# Designing an antibody Fv against a Streptomycetaceae helix-turn-helix protein

The target is a helix-turn-helix protein from Streptomycetaceae, or possibly one domain of it.

Target sequence: MTLSTAPPPIVGPPTLTAEEKLRLYTPEEVFELKLLRWSPRTLLDQAYAKKIPHTKSGGRICFRLDHIWAIQQAGDVNPATRGRRTRAAA

Starting Fv: VH: QVQLVQSGAEVKKPGSSVKVSCKASGGTLYDNVVHWVRQAPGQGLEWMGEILHRVSGADYNQRFKGRVTITADESTSTAYMELSSLRSEDTAVYYCARQEEIDGHYALLIWGQGTLVTVSS VL: DIVMTQTPLSLSVTPGQPASISCRSSQSLLQSDGSYSLHWYLQKPGQSPQLLIYEASNRLSGVPDRFSGSGSGTDFTLKISRVEAEDVGVYYCMQMLQEPHTFGQGTKLEIK

Predicted starting complex, target first:
């Protein structure tokens, strides 16, 4: 393990190739490839509700890898901040 | 099959607002994206925005800079477009169109009959 | 914004003769699956636009086979092999690759 003095900033996915930066994923592809656990319908609804990063192509909601990375990071639990935060439920 | 029936023609003064309705007949709008497109007299077509009905999530052409509001009423299968701060150049026929999936691609297949809005001083 | 440029803006054709309408986009309309987000509409006098061709070359069911679409990249063409009286109206190309979605200026087709 290398650096542990502070958590790295959340800035987006690791370095991407030019091709990876351009690739667009449909909600169905995101679900099929298990890049997120949300259903295609939930992804559409979240995008149209302006709750997740996305783009549109051909009238269809699509995601780049940096969008997917940002959605994944929003779900992260940082152990250093867990302490006094209320547990969501029992 | 599905038809989109729009509200009737309107005459408005500059500075006022207009709200055009678009109701589905023989079907629903709940799971659909509805688009709004206008056409000034003797001019081409201009896309205004769209809404996914089931979450009331709308996106707009930035050209209108917050003058347009697109809403949905799930209970009546009706979309609405409201254009505020009307100017004479807003005189146009306003269309709604339901987006359809055809062979895995989207296009505007089902169009309303259009609503003429005349803005005159 | 993607600019869609149609030529000609007006076309007068003898019945039974071919017609060709060009649409050029300011950037490629290519999608990741190799298709093009380009659609053709006809607006007959006094009517709403109607879809003829979707994704550059696919004829909508019920549209006569005298209509065909072709093209790639930034250059697209709608052809009518034999113009009939019912083909009168204004033809529009439309891109849906990105927002705002945009239309060409229209090509008015008339019968000589």
């Amino acid at each position: 393990m290398t650096l542990s003095t502070a958590p790295p900033p959340i800035v987006g996915p690791p370095t991407l190739t030019a091709e990876e930066k351009l690739r667009l994923y449909t909600p169905e592809e995101v679900f099929e490839l298990k890049l997120l656990r949300w259903s295609p319908r939930t992804l559409l609804d979240q995008a149209y509700a302006k709750k997740i990063p996305h783009t549109k192509s051909g009238g269809r909601i699509c995601f780049r890898l940096d969008h997917i990375w940002a959605i994944q990071q929003a779900g992260d639990v940082n152990p250093a901040t867990r302490g006094r935060r209320t547990r969501a439920a029992a | 099959q599905v038809q989109l029936v729009q509200s009737g023609a309107e005459v408005k003064k500059p500075g006022s607002s207009v709200k055009v309705s678009c109701k589905a007949s023989g079907g629903t709008l709940y799971d659909n994206v509805v688009h709004w497109v206008r056409q000034a007299p003797g001019q081409g077509l201009e896309w205004m925005g769209e809404i996914l009905h089931r979450v009331s999530g709308a996106d707009y052409n930035q050209r209108f800079k917050g003058r347009v509001t697109i809403t949905a009423d799930e209970s009546t299968s009706t979309a609405y477009m409201e254009l505020s701060s009307l100017r004479s150049e807003d005189t146009a026929v306003y269309y709604c169109a339901r987006q359809e999936e055809i062979d895995g691609h989207y296009a505007l297949l089902i169009w309303g009959q259009g609503t003429l809005v005349t803005v005159s001083s | 914004d993607i600019v869609m440029t149609q030529t000609p803006l007006s076309l007068s054709v003898t019945p039974g003769q071919p017609a060709s309408i060009s649409c050029r986009s300011s950037q490629s309309l290519l999608q990741s699956d190799g298709s093009y987000s380009l659609h053709w509409y006809l607006q007959k006098p006094g009517q709403s636009p109607q879809l003829l061709i979707y994704e550059a070359s696919n004829r909508l069911s019920g549209v006569p086979d005298r209509f065909s679409g072709s093209g790639s990249g930034t250059d697209f063409t709608l052809k009518i092999s034999r113009v009939e009286a019912e083909d009168v109206g204004v033809y529009y190309c439309m891109q849906m690759l990105q927002e705002p979605h945009t239309f060409g200026q229209g090509t008015k087709l008339e019968i000589k």

The site spans the target's helices (R41, L44, D45, Y48, A49), strands (K56, S57, R60) and loops (R23, L24, K50, G58, G59). Target residues have no prefix, while binder residues carry H: for the heavy chain or L: for the light chain. Numbering is sequential along each chain and follows no antibody scheme.

All structures and outcomes here are computed, and none has been tested experimentally. Each mutant is compared with the parent sequence, the best design up to that point.

## 1. H:V55K

H:V55, in CDR-H2, rests against D45 and Y48 on a target helix. Within the binder, the H:V55K change greatly decreases predicted affinity, and the parent sequence is retained. The mutant has no reliable placement on the target. A long, charged lysine probably fits poorly where the compact valine sits, even with acidic D45 nearby.

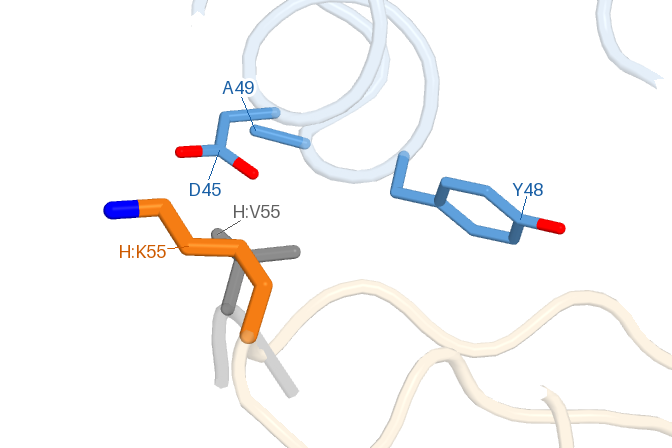
H:V55K beside D45, Y48 and A49, with the old side chain gray, the new one orange and target residues blue. In every panel, a dashed line is a polar contact in that particular model; the text follows the consensus of the predictions, so the two can differ.

## 2. H:G57A and L:Q98E

H:G57 in CDR-H2 grazes Y48, and L:Q98 in CDR-L3 grazes K56. Binding is evaluated for H:G57A with L:Q98E, which is predicted neither to help nor to hurt, so the pair is not kept. The alanine brushes Y48 and A49, while the glutamate forms no lasting contact despite the nearby lysine. H:E50 loses its hydrogen bond to Y48, and packing is lost between H:V55 and Y48 and between L:E99 and K56.

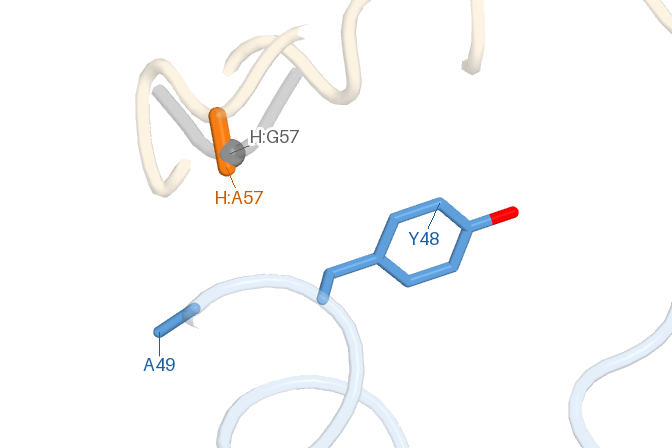
H:G57A with target residues Y48 and A49.

## 3. H:G57A and H:A107F

H:G57 lies at the edge of Y48, and H:A107 in CDR-H3 has no regular target partner. Introduced together, H:G57A and H:A107F are a neutral change for predicted binding and are not carried forward. The new methyl group packs against Y48, but H:E50 and H:V55 lose their hold on that tyrosine, so gain and loss may cancel. The phenylalanine does not engage the target.

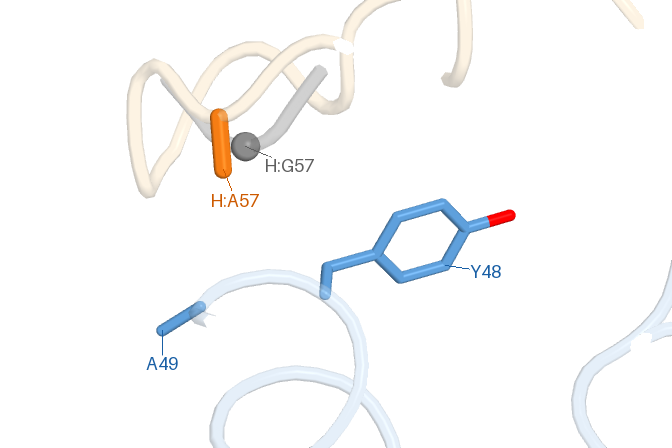
H:G57A in this mutant, shown near Y48 and A49.

## 4. H:D59E and H:Q99V

H:D59 in CDR-H2 forms salt bridges with K50 and K56, while H:Q99 in CDR-H3 lightly contacts G59. Within the binder, H:D59E and H:Q99V sharply decrease predicted affinity, and both are dropped. No dependable bound arrangement emerges. The longer acid may fit poorly between the lysines, and valine removes a polar group near G59, but this mutant cannot separate the two effects.

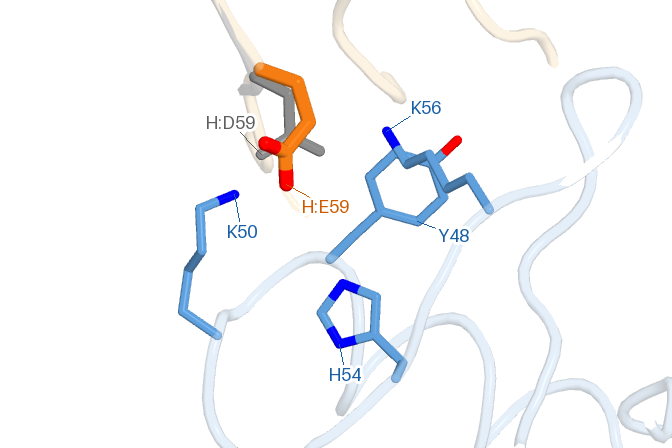
H:D59E overlaid on the parent's pose, with target residues Y48, K50, H54 and K56.

## 5. L:S32Q

L:S32 in CDR-L1 makes no consistent contact with the target. Binding is evaluated for L:S32Q, which is predicted to help, and the mutant becomes the parent sequence. The glutamine packs against L24 and hydrogen-bonds to its backbone. Its extra length probably brings a polar group to a loop that serine cannot reach.

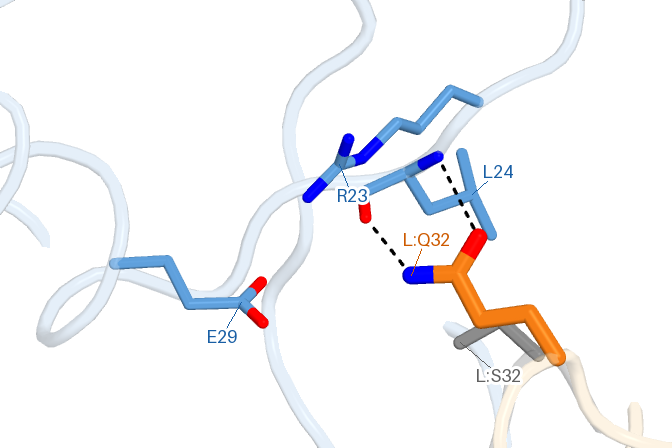
L:S32Q with target residues R23, L24 and E29.

## 6. H:D59E

H:D59, which bridges K50 and K56, is now replaced alone. Introduced into this binder, H:D59E is a setback for predicted binding and is not kept. The glutamate pairs with K50 only. Elsewhere, H:E101 gains a salt bridge with R60, and H:Q99 loses a hydrogen bond to the G59 backbone. Since the charge is unchanged, the likely issue is geometry: the shorter aspartate can serve both lysines.

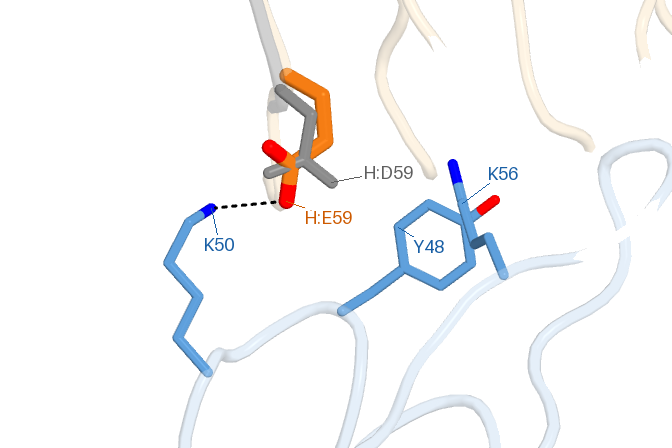
H:D59E with target residues Y48, K50 and K56.

## 7. H:V55L

H:V55 sits against D45 and Y48. Within the binder, the H:V55L change greatly decreases computed affinity, so valine stays. Leucine touches the same two residues, but H:V33 no longer packs against Y48, nor H:R54 against D45. One extra carbon and a different branch point seem enough to unsettle the neighboring contacts.

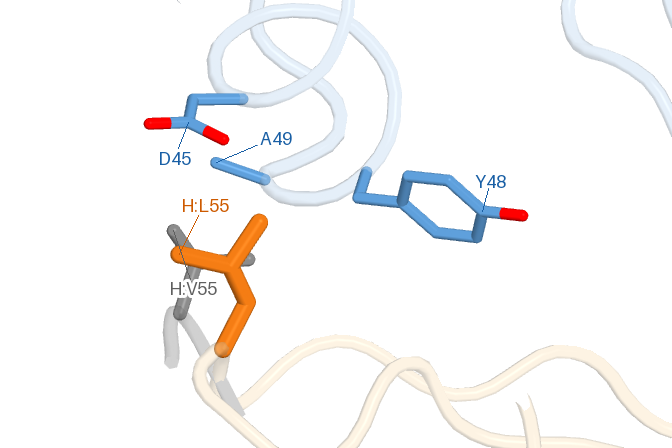
H:V55L with target residues D45, Y48 and A49.

## 8. L:Q31L and L:H101Y

L:Q31 in CDR-L1 skims S57 and G58, and L:H101 in CDR-L3 has no stable target contact. Binding is evaluated for L:Q31L with L:H101Y, which helps in the prediction, and both enter the parent sequence. The leucine packs against S57, and the tyrosine just reaches K56 and G59. H:E101 gains a salt bridge with R60, while H:Q99 loses its hydrogen bond to G59. Closer packing along this strand and loop may explain the gain, though neither replacement can be credited alone.

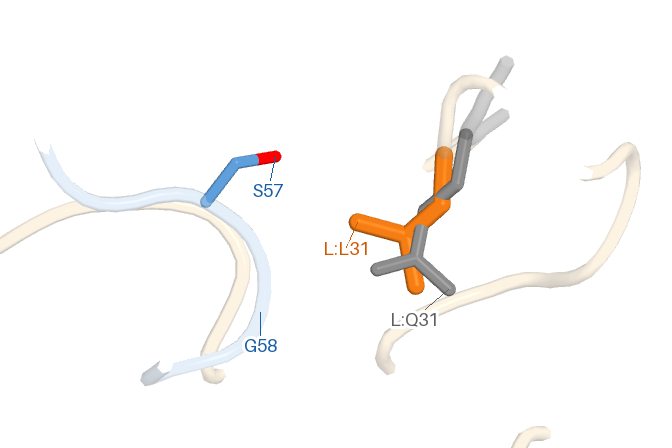
L:Q31L with target residues S57 and G58.

## 9. H:Y106F and L:L31Q

H:Y106 in CDR-H3 lies against G59 and R60, and L:L31 against S57. Introduced together, H:Y106F and the reversion L:L31Q are a setback for modelled binding and are discarded. Phenylalanine preserves the ring's packing, but the glutamine only skims S57 and G58. L:Q32 gains contact with R23. Looser packing at S57 is a plausible cause, although the missing hydroxyl may also matter.

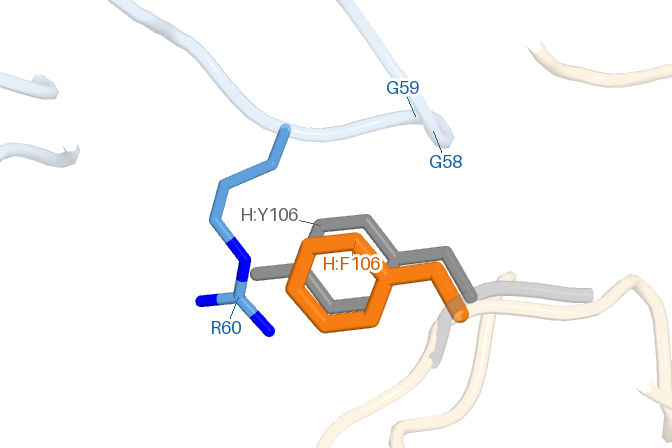
H:Y106F with target residues G58, G59 and R60.

## 10. H:R54D and L:Y101T

H:R54 in CDR-H2 forms a salt bridge with D45 and packs against both D45 and the like-charged R41. L:Y101 brushes K56 and G59. Within the binder, H:R54D and L:Y101T greatly decrease predicted affinity, and neither is kept.

Neither new side chain holds a target contact. H:V33 and H:V55 also lose their packing on the helix, although H:Y30 now engages R41 and H:Q99 bonds to the G59 backbone. An acid might seem suited to R41, but aspartate gives up the salt bridge and may be repelled by D45. The threonine's share of the loss is unknown.

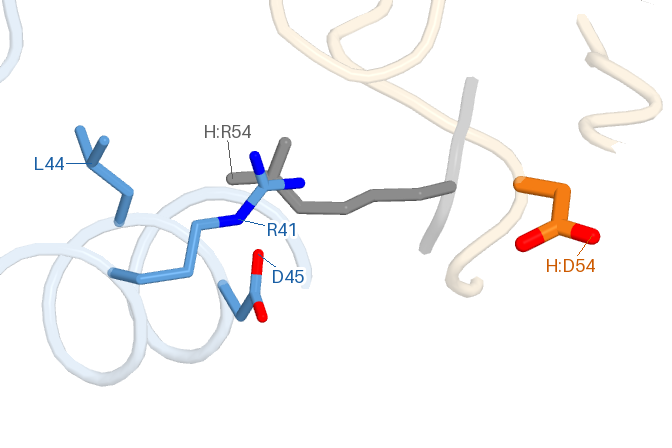
H:R54D with target residues R41, L44 and D45.

## 11. L:L31Q and L:Y36S

In CDR-L1, L:L31 packs against S57, while L:Y36 has no persistent target contact. Binding is evaluated for L:L31Q with L:Y36S, which is predicted to hurt, so the parent sequence stands. The glutamine again only skims S57 and G58, the serine finds no partner, and H:L52 gains contact with L44. Two losses involving this reversion suggest that the leucine is useful, but each includes a second replacement.

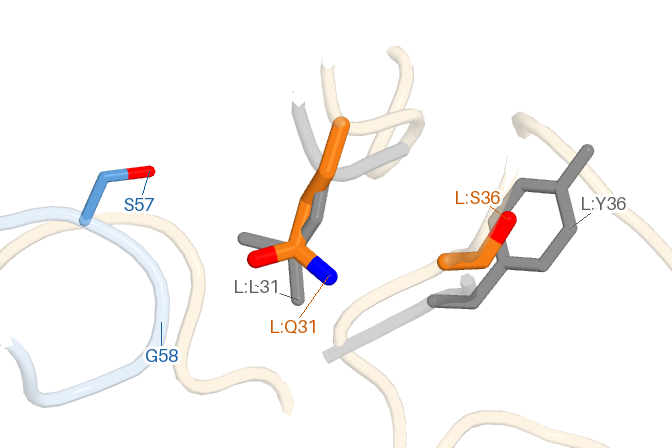
L:L31Q and L:Y36S with target residues S57 and G58.

## 12. H:V33M and L:Q32Y

H:V33 in CDR-H1 touches Y48, and L:Q32 holds L24 through packing and a hydrogen bond to its backbone. Introduced into this binder, H:V33M and L:Q32Y are a setback for predicted binding and are not adopted.

Methionine still meets Y48. Tyrosine spreads over L24, T26, S57, R60 and C62 but lacks the hydrogen bond. R60 loses its bonds to H:E101 and H:G104, and H:Y106 comes off G59, while H:L52 gains L44 and H:Q99 gains G59. The broader packing probably fails to repay the lost polar interactions, though either replacement could contribute.

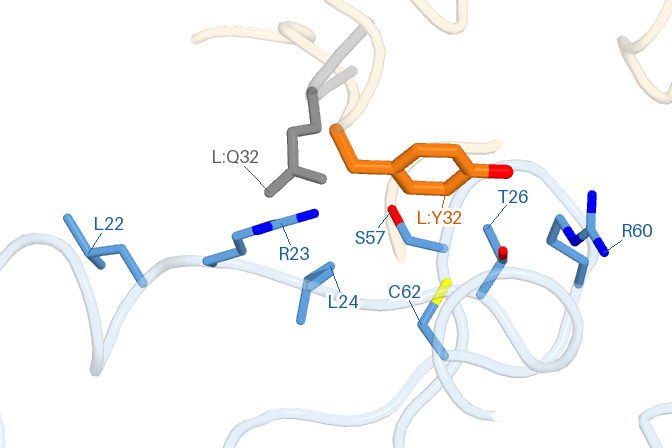
L:Q32Y amid target residues including L24, T26, S57, R60 and C62.

## 13. H:H53L and H:S56N

H:H53 and H:S56 lie in CDR-H2, and neither contacts the target consistently. Within the binder, H:H53L and H:S56N increase predicted affinity, and both join the parent sequence. The new side chains also lack regular target partners, so contacts do not explain the gain. One or both might help shape the loop that presents H:R54 and H:V55.

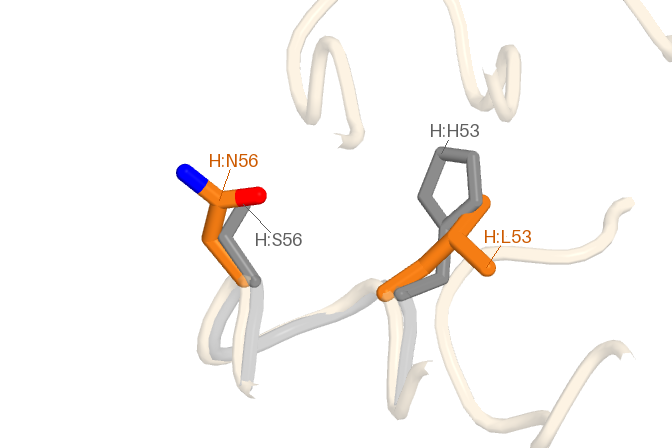
H:H53L and H:S56N, with no target residue near enough to be drawn.

## 14. H:G57Q and H:E101D

H:G57 grazes Y48, and H:E101 in CDR-H3 pairs with R60. Binding is evaluated for H:G57Q with H:E101D, which hurts in the prediction, and both are dropped. The glutamine packs against Y48 and A49, and the aspartate keeps the salt bridge. H:V55 gains contact with A49, while L:E99 loses its packing on K56. These contacts offer no clear explanation, though crowding at the helix or the shorter acid could be responsible.

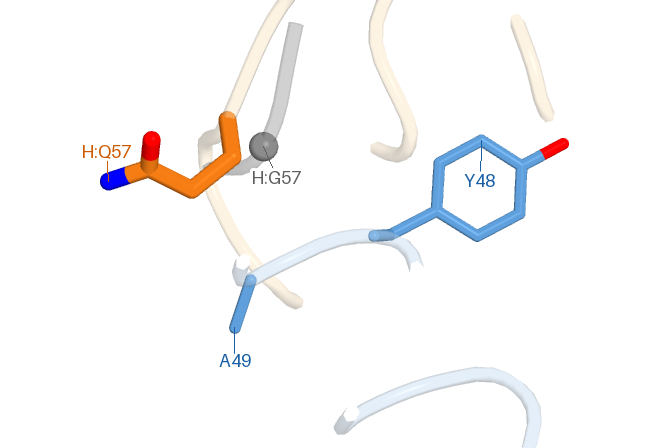
H:G57Q with target residues Y48 and A49.

## 15. H:E50Y and H:V55E

H:E50 in CDR-H2 forms a salt bridge with K56, and H:V55 rests on D45 and Y48. Introduced together, H:E50Y and H:V55E are a major setback for predicted binding, leaving the parent sequence unchanged. The mutant cannot be placed on the target with confidence. Tyrosine removes a charge partner for K56, and glutamate would put an acid beside D45, so both may contribute.

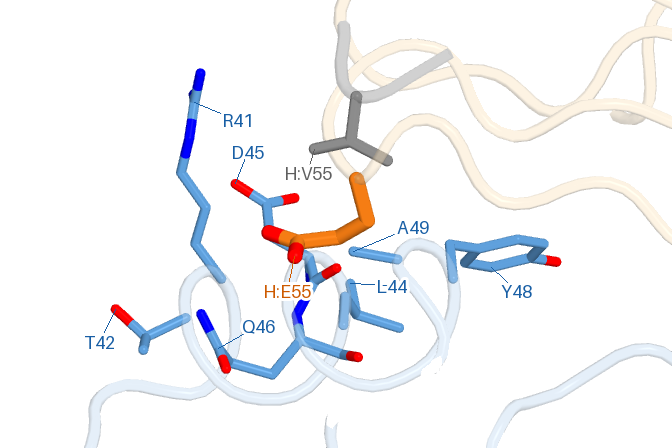
H:V55E overlaid on the parent's pose, near target residues including R41, D45, Y48 and A49.

## 16. H:Y106F and L:Q32S

H:Y106 packs against G59 and R60 and, in this parent, also hydrogen-bonds to R60. L:Q32 touches L24 and bonds to its backbone. Within the binder, H:Y106F and L:Q32S decrease computed affinity and are not kept. Phenylalanine retains the packing without the hydrogen bond, and serine loses L24 altogether. The reversion probably undoes the gain of mutant 5, while the hydroxyl's own contribution remains unresolved.

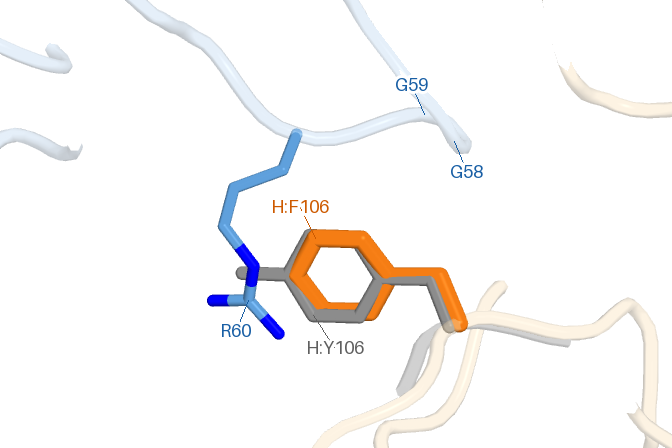
H:Y106F in this mutant, shown near G58, G59 and R60.

## 17. H:V55I and L:Q32N

H:V55 contacts D45 and Y48, while L:Q32 both packs against L24 and bonds to it. Binding is evaluated for H:V55I with L:Q32N, which is predicted to hurt badly, and the parent sequence is retained. Isoleucine extends the packing to A49, asparagine keeps the hydrogen bond but loses the packing, and H:Q99 bonds to the G59 backbone. Given mutant 7, extra bulk at H:55 is a likely cause, and the shorter amide may add to it.

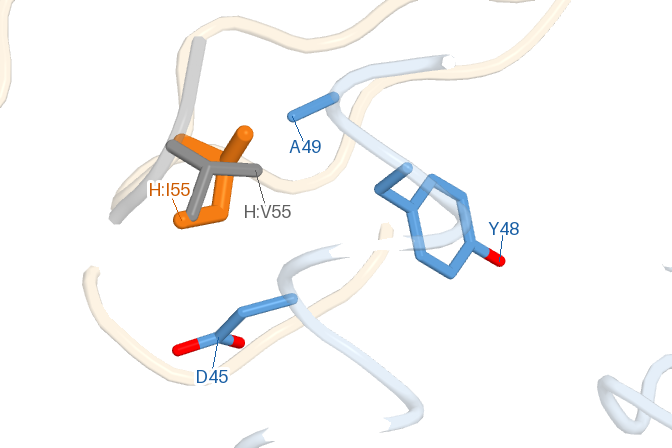
H:V55I with target residues D45, Y48 and A49.

## The final design

The best design is mutant 13, which carries H:H53L, H:S56N, L:Q31L, L:S32Q and L:H101Y. Its predicted binding is far better than that of the starting Fv, with moderate confidence in the modelled interface.

Final sequence: VH: QVQLVQSGAEVKKPGSSVKVSCKASGGTLYDNVVHWVRQAPGQGLEWMGEILLRVNGADYNQRFKGRVTITADESTSTAYMELSSLRSEDTAVYYCARQEEIDGHYALLIWGQGTLVTVSS VL: DIVMTQTPLSLSVTPGQPASISCRSSQSLLLQDGSYSLHWYLQKPGQSPQLLIYEASNRLSGVPDRFSGSGSGTDFTLKISRVEAEDVGVYYCMQMLQEPYTFGQGTKLEIK

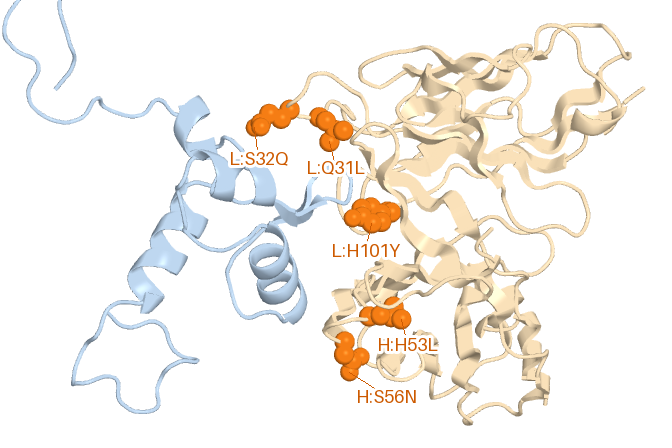
The whole final complex, with the target pale blue, the binder pale orange and side chains that differ from the start as orange spheres.

## What the predictions favor

At the target helix, the predictions favor nonpolar packing around Y48 from H:V33, H:L52 and H:V55, flanked by salt bridges from H:D31 to R41 and from H:R54 to D45. H:55 appears to need a compact side chain: lysine and leucine each cause a large predicted loss, as do pairs containing glutamate or isoleucine.

The other basic residues at the core of the site are met by acids. H:D59 spans K50 and K56, H:E50 and L:E99 also pair with K56, and H:E101 pairs with R60, which is further held by H:Y106 and the H:G104 backbone.

On the light chain, L:M96 and L:L97 grip the G58–G59 loop through backbone hydrogen bonds. L:32 favors glutamine, which both packs against L24 and bonds to its backbone. L:L31 with L:Y101, and H:L53 with H:N56, are supported as pairs.

The predictions argue against enlarging or charging H:V55 and against lengthening H:D59. With less certainty, they also disfavor reversing the charge of H:R54, removing that of H:E50, and trading polar bonds at L24 and R60 for extra bulk.